# Side-chain replacements in a minibinder for an IPExxxVDY family protein

The target was an IPExxxVDY family protein from Flavobacteriaceae, possibly a single domain of it: MLSHKLEFDDIDYYQLVAIHSSMEEYKMAYFLNKHLDLRLKRSHFDLDFNHGEIQALYPLFDFKEPENYRSYYLIKNKFKGSIKKVVSSGSLFIEEDMSSQITYLIPEYKEVDYFLKIEDDTEGEEQSIINKIAFIPQVITTYMVDINQLKSKNNLILD

The starting design was a 65-residue minibinder: MKKYSDAGLDAEAIAFLKEVFEEYKNSSEEELREHLRMVFEVQTGLDDEEIAELVADFIEEERAQ

Predicted complex (target, then binder):
Amino acid sequence: MLSHKLEFDDIDYYQLVAIHSSMEEYKMAYFLNKHLDLRLKRSHFDLDFNHGEIQALYPLFDFKEPENYRSYYLIKNKFKGSIKKVVSSGSLFIEEDMSSQITYLIPEYKEVDYFLKIEDDTEGEEQSIINKIAFIPQVITTYMVDINQLKSKNNLILD
Amino acid sequence: MKKYSDAGLDAEAIAFLKEVFEEYKNSSEEELREHLRMVFEVQTGLDDEEIAELVADFIEEERAQ
């Protein structure tokens, strides 16, 4: 009986912006700070994910806006890892070969280089945010992600 | 050069500082300092006072060339 919509505020609501850009993470953070008037800083910890043989570390920047209690998280979607491969040539010694492999925090969005996660309500601001990011010259595309269609949503829990 | 790498900037980040300096060197001193601060801010864990000292040093070094 008391389980209707009033008990729903335990669910985190956020907006997720996808950014396609070849910029390195520090440049991406710089231009976001410049164009969105933010103070993103590199987090003390990267996002640490185990992808089987690869332990991936995805760069993370954060900023908590003091006036509105809004939190911004810039997250790199791609990690280039190495898989150690043991190759025997039959010559009585074992060769070690390193294969590189790209892992993704959100694998259904492999073309996305960065996500900007915005915790708190940005309703009515979505197009303004997209327009400011699109104005950055080295941004190829940017768009709002429909988080209800996101298969890897749990990977964006940043407590 | 060594002070910037000790603060955590690699060679590409230092090159980017120089690009930002070239972009803003004819702007107001306040605007130049602000944009250089923003580069250090995303690359280091240093506080605002430490960054301000690095910014002042960087400007002095670039102007001396």

The site centred on a target helix carrying Tyr26, Lys27, Ala29, Tyr30, Phe31, Asn33 and Lys34. Nearby lay Phe61 on a strand, Glu24 in a loop, and a basic loop containing Arg39, Lys41 and Arg42. The binder's first two helices faced the target helix, while acidic residues on its second and third reached the basic loop.

All structures and binding changes here are a computer model's predictions, not experimental observations. Each variant was made from the running best, initially the starting design, and compared with it.

1. E12D with F16M, both in the first helix, was far inferior by the score. The binder's Phe16 had rested against the target's Tyr26, Lys27, Tyr30 and Phe31, and methionine missed Phe31. Asp12 kept a backbone hydrogen bond to Tyr26 and shed the repulsion from Glu24. Losing the ring was a plausible cause, though the two replacements were not separated.

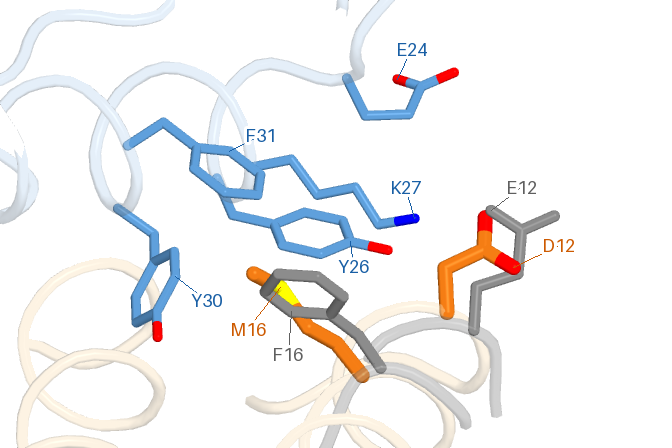
E12D and F16M near the target's Glu24, Tyr26, Tyr30 and Phe31, with old side chains gray, new ones orange and target residues blue. Throughout, dashed lines are the polar contacts of just the one model drawn; a bond that most other predictions lack is treated as absent in the text.

2. M38A, in the second helix, also proved far inferior. Methionine had spanned the target's Tyr30, Asn33 and Lys34, whereas alanine reached only Tyr30. A lone methyl group probably left this part of the interface underfilled.

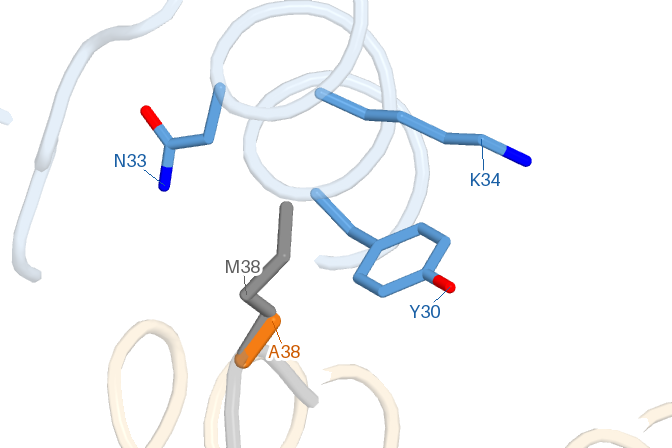
M38A beside the target's Tyr30, Asn33 and Lys34.

3. A13Q was superior by the score and became the running best. Both side chains lay against the target's Tyr26 from the first helix. The longer glutamine may have covered more of the ring, but no new contact explained the gain.

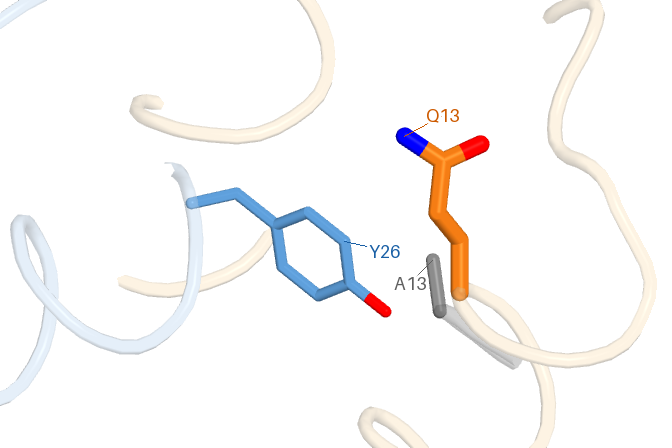
A13Q beside the target's Tyr26.

4. E41D with Q43V, in the second helix, gave a superior design that was carried forward. The binder's Glu41 had paired with the target's Arg39 and leaned on Lys41. Asp41 formed salt bridges with both, plus a backbone-to-backbone hydrogen bond with Arg42. Val43 met Tyr26 as glutamine had, with a wholly nonpolar side chain. The binder's Val42 also reached Phe61, and its Asp48 paired with Lys41. The shorter residues may have let the helix settle closer, but neither could be credited alone.

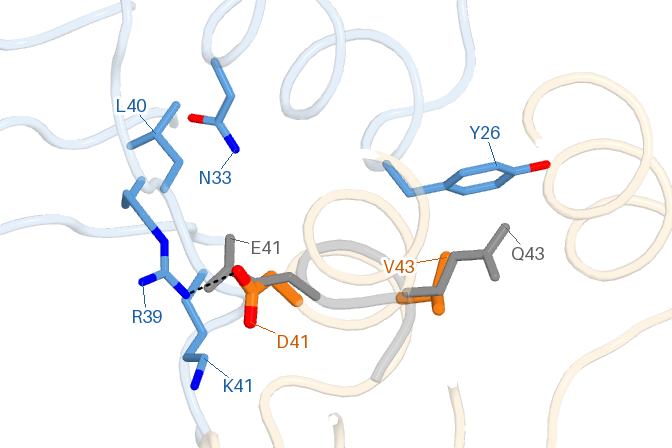
E41D and Q43V with the target's Tyr26, Arg39 and Lys41.

5. F16I left the design far inferior to the running best. Isoleucine kept the target's Tyr26 and Lys27 but lost Tyr30 and Phe31. Backbone hydrogen bonds from the binder's Asp41 and Leu46 to the basic loop also vanished, despite a new salt bridge between its Glu19 and Lys27. Hydrophobicity alone apparently could not replace a broad, flat ring.

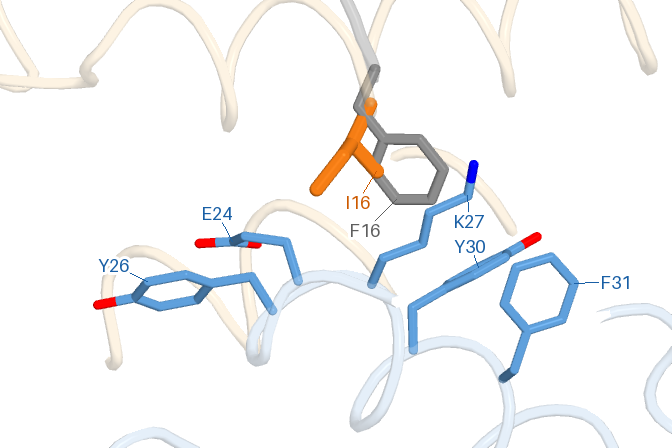
F16I among the target's Tyr26, Lys27, Tyr30 and Phe31.

6. L46T, in the loop after the second helix, scored about level and was not kept. Both residues hydrogen-bonded to the target's Lys41 through their backbone, which may be why the side chain mattered little.

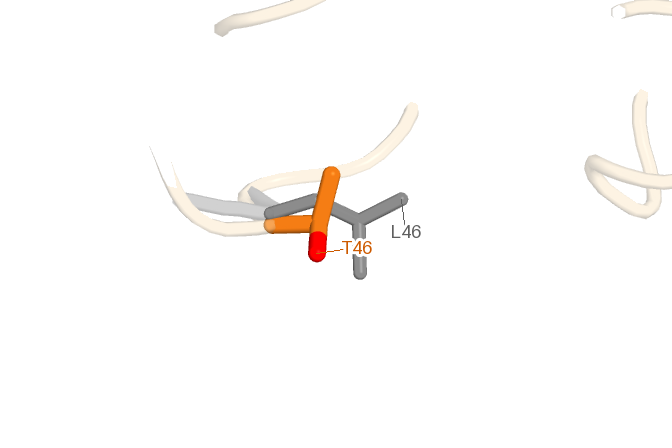
L46T, with no target residue close enough to be drawn.

7. By the score, E23Q was inferior. Glutamate in the first helix had formed a salt bridge with the target's Lys34, which glutamine only grazed. The two are nearly the same size, so the missing charge was the likely cause.

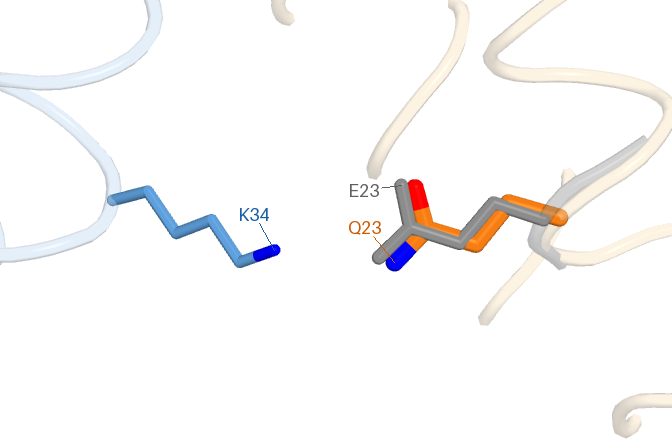
E23Q beside the target's Lys34.

8. V39F with D48Y made no appreciable difference, and the running best stayed. The binder's Val39 had sat against the target's Tyr30, while phenylalanine merely brushed Tyr26 and Tyr30. In the third helix, Tyr48 gave up aspartate's salt bridges with Arg39 and Lys41. The binder's His35 lost its hydrogen bond to Tyr30, although Val42 gained contact with that ring. The contacts did not explain why these losses cost so little.

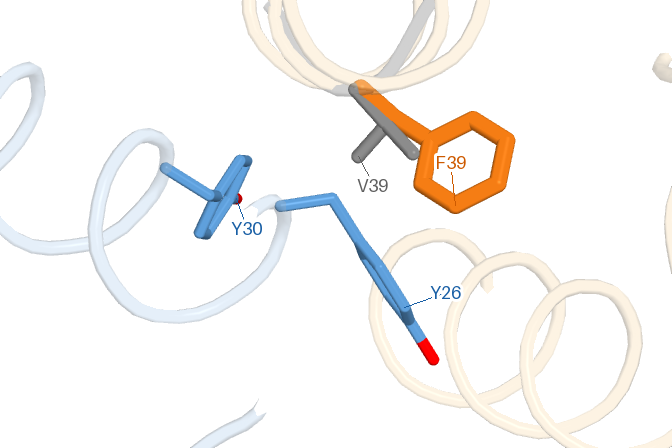
V39F near the target's Tyr26 and Tyr30.

9. Y24F with V42I came out inferior. Without its hydroxyl, binder position 24 in the first helix lost the hydrogen bond to the target's Lys34. Ile42 added Tyr30 to valine's contacts with Tyr26, Ala29 and Phe61, but the binder's Met38 slipped off Asn33 and Lys34, and its Asp41 parted from Arg39. The missing hydroxyl, crowding by isoleucine, or both could have been responsible.

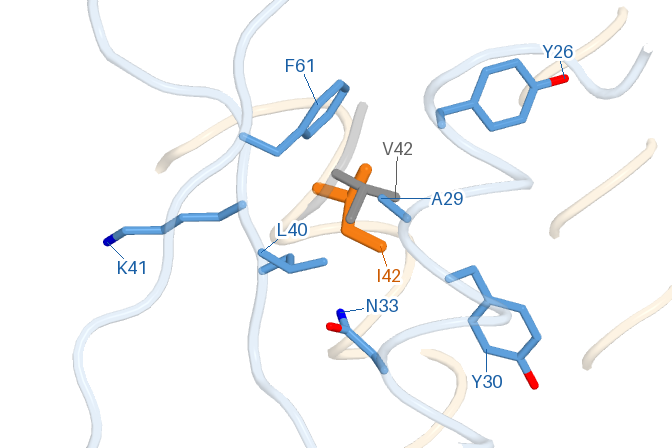
V42I among the target's Tyr26, Ala29, Tyr30 and Phe61.

10. R37L with D47S was roughly tied with the running best and was set aside. Leucine removed a second-helix positive charge near the target's Arg39 and made no lasting contact. Loop position 47 only skimmed Lys41 as either residue. Both positions seemed peripheral.

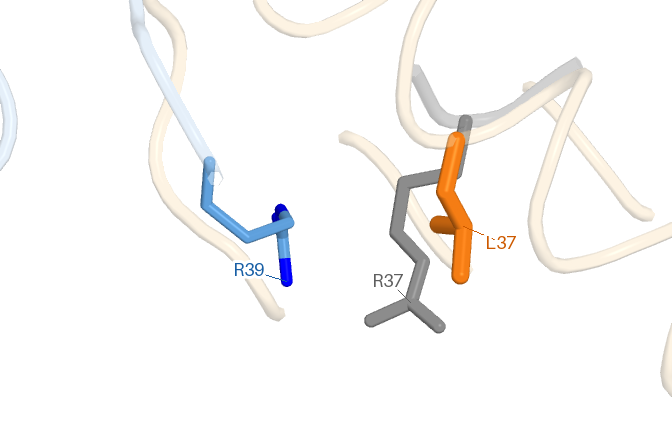
R37L near the target's Arg39.

11. Q13A with V43Y was far inferior by the score. Restored to alanine, binder position 13 no longer held contact with the target's Tyr26. Tyr43 touched that ring as valine had, but the binder's Phe16 lost it, and the backbone hydrogen bonds from Asp41 and Leu46 disappeared. The bulky tyrosine may have shifted the binder, compounding the loss of the helpful glutamine.

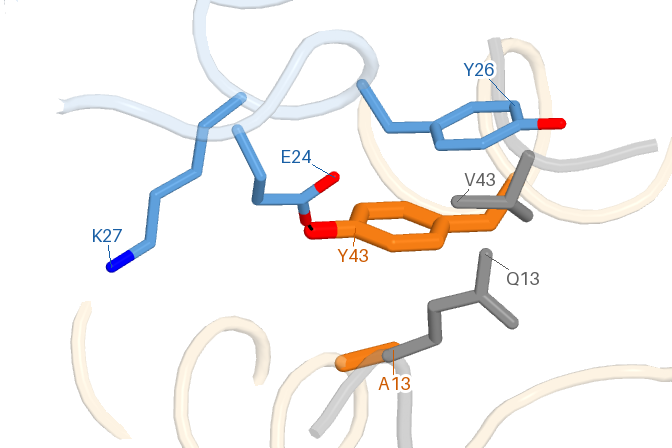
Q13A and V43Y near the target's Glu24, Tyr26 and Lys27.

12. F16L with D48V produced an inferior design. Leucine retained the target's Tyr26 and Lys27 without reaching Tyr30 or Phe31, and Val48 could not form aspartate's salt bridges. The binder's Met38 also lost Asn33 and Lys34, and its Asp41 lost Arg39, so both the aromatic and the charged contacts thinned.

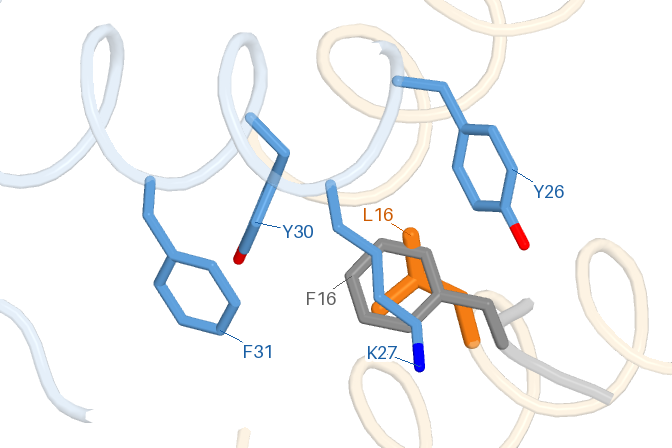
F16L among the target's Tyr26, Lys27, Tyr30 and Phe31.

13. F16L with D48Q was likewise inferior. Leucine missed the same two rings, and neutral Gln48 scarcely met the target's Arg39. The binder's Glu34 picked up a salt bridge with Arg39, while its Asp41 lost one with Lys41. Since variant 8 had tolerated losing Asp48, leucine was the likelier cause in both pairs.

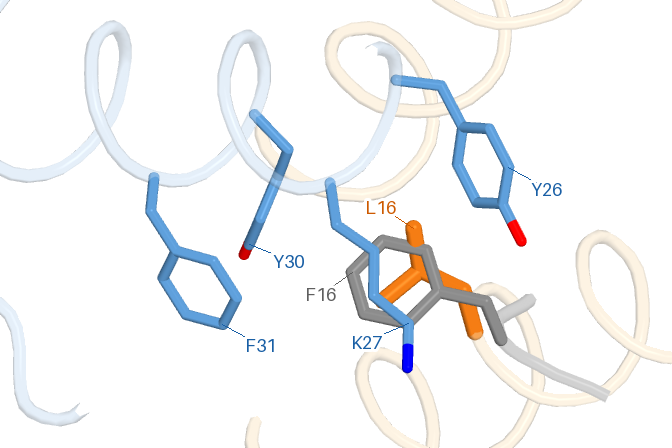
F16L with the target's Tyr26, Lys27, Tyr30 and Phe31.

14. E12Q left the score essentially unchanged and was not adopted. Glutamine turned a like-charge encounter with the target's Glu24 into a hydrogen bond. That sounds favorable, but solvent may blunt both interactions at this edge of the site.

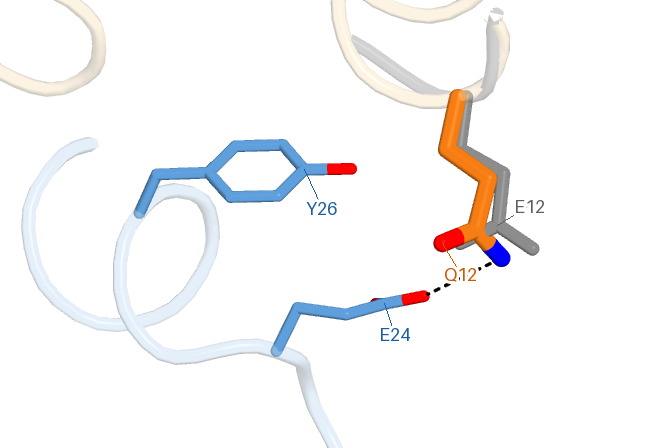
E12Q near the target's Glu24 and Tyr26.

15. M38V was neither clearly superior nor inferior, so methionine stayed. Valine lost the target's Lys34 but held Tyr30 and Asn33. Set beside alanine in variant 2, this suggested that enough bulk to reach Asn33 mattered more than methionine's full length.

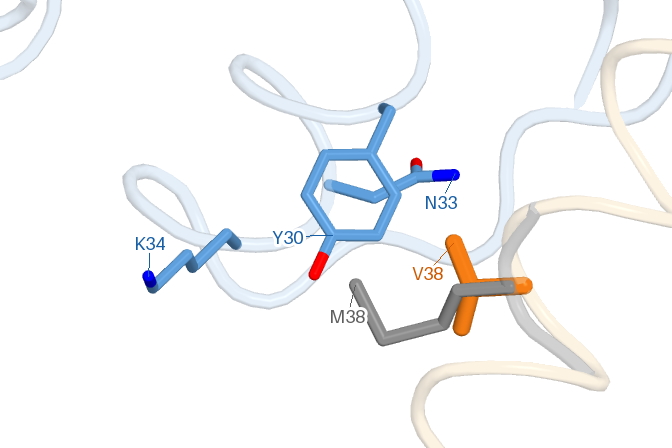
M38V beside the target's Tyr30, Asn33 and Lys34.

16. With F16Q, the design was far inferior. Glutamine touched only the target's Tyr26 and Lys27, and the binder's His35 lost its hold on Tyr30 and Lys34. A flexible, polar side chain was presumably a poor match for this aromatic patch.

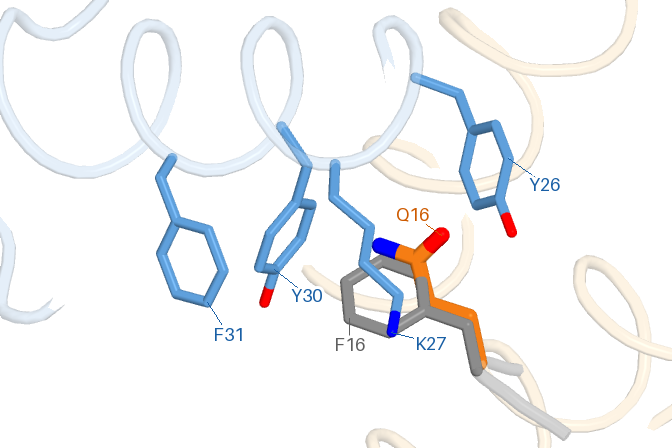
F16Q among the target's Tyr26, Lys27, Tyr30 and Phe31.

17. Q13L with Y24V scored as far inferior. Leu13 still lay against the target's Tyr26, but Val24 lost tyrosine's hydrogen bond to Lys34 and found no stable partner. The binder's Glu23 salt bridge, His35 hydrogen bond and Phe16 contact with Phe31 went too. Removing the large tyrosine may have unsettled its neighbors, though leucine's share was unknown.

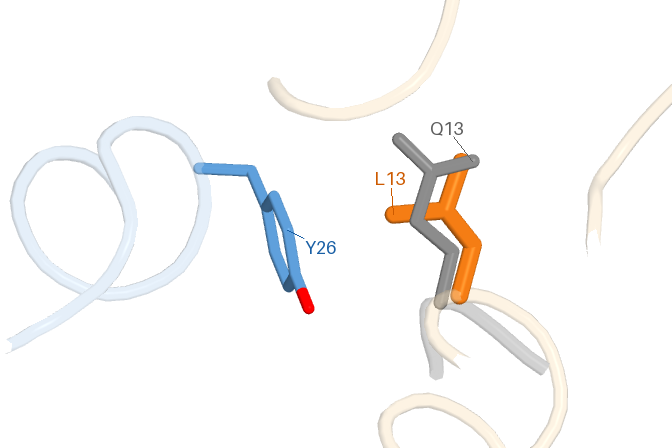
Q13L beside the target's Tyr26.

18. F16E with V42F was far inferior by the score, and the model could not place the binder reliably, so new contacts could not be read. One replacement put a charge where phenylalanine had met three target rings. The other put a large ring where valine had fitted against the target's Tyr26, Ala29 and Phe61. Either might have disrupted the interface.

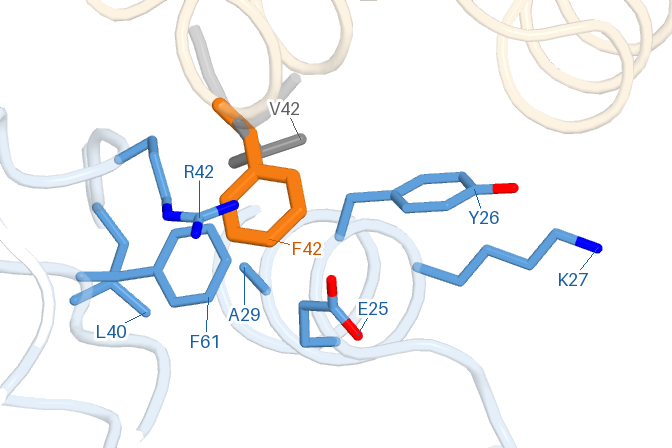
V42F laid onto the earlier design's pose, near the target's Tyr26, Ala29 and Phe61.

The overall best was variant 4, carrying A13Q, E41D and Q43V. It was far superior to the starting design by the score, and its interface was predicted with confidence: MKKYSDAGLDAEQIAFLKEVFEEYKNSSEEELREHLRMVFDVVTGLDDEEIAELVADFIEEERAQ

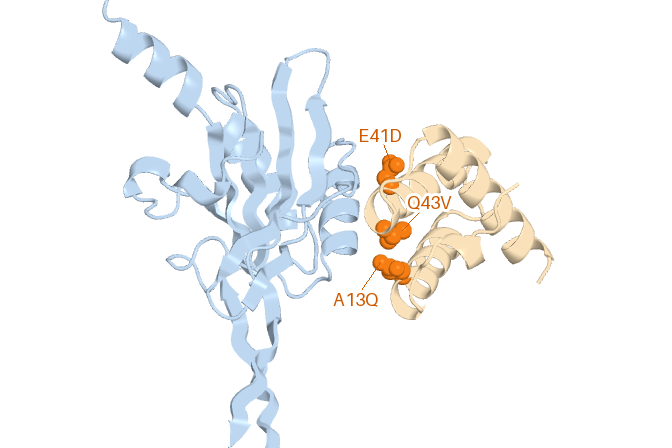
The final complex, with the target pale blue, the binder pale orange and side chains that differ from the start as orange spheres.

For this target, the predictions favor covering the aromatic helix face first. Phenylalanine at binder position 16 spanned the target's Tyr26, Lys27, Tyr30 and Phe31, and every variant that replaced it was inferior. Binder Gln13 and Val43 also lay against Tyr26, with compact Val42 meeting Tyr26, Ala29 and Phe61. Position 38 needed a nonpolar side chain larger than alanine, with methionine and valine both serving.

Around that core, the predictions favor an acid at binder position 23 and, less certainly, tyrosine at 24, both facing the target's Lys34. They also favor Asp41 against the basic loop, although it arrived together with Val43. Binder positions 12, 37, 39, 46, 47 and 48 each tolerated a replacement without clear gain. The changes to avoid are removing the ring at 16, trimming 38 to alanine and neutralizing 23. Enlarging 42 or 43 also looked unfavorable, though that was seen only alongside other replacements.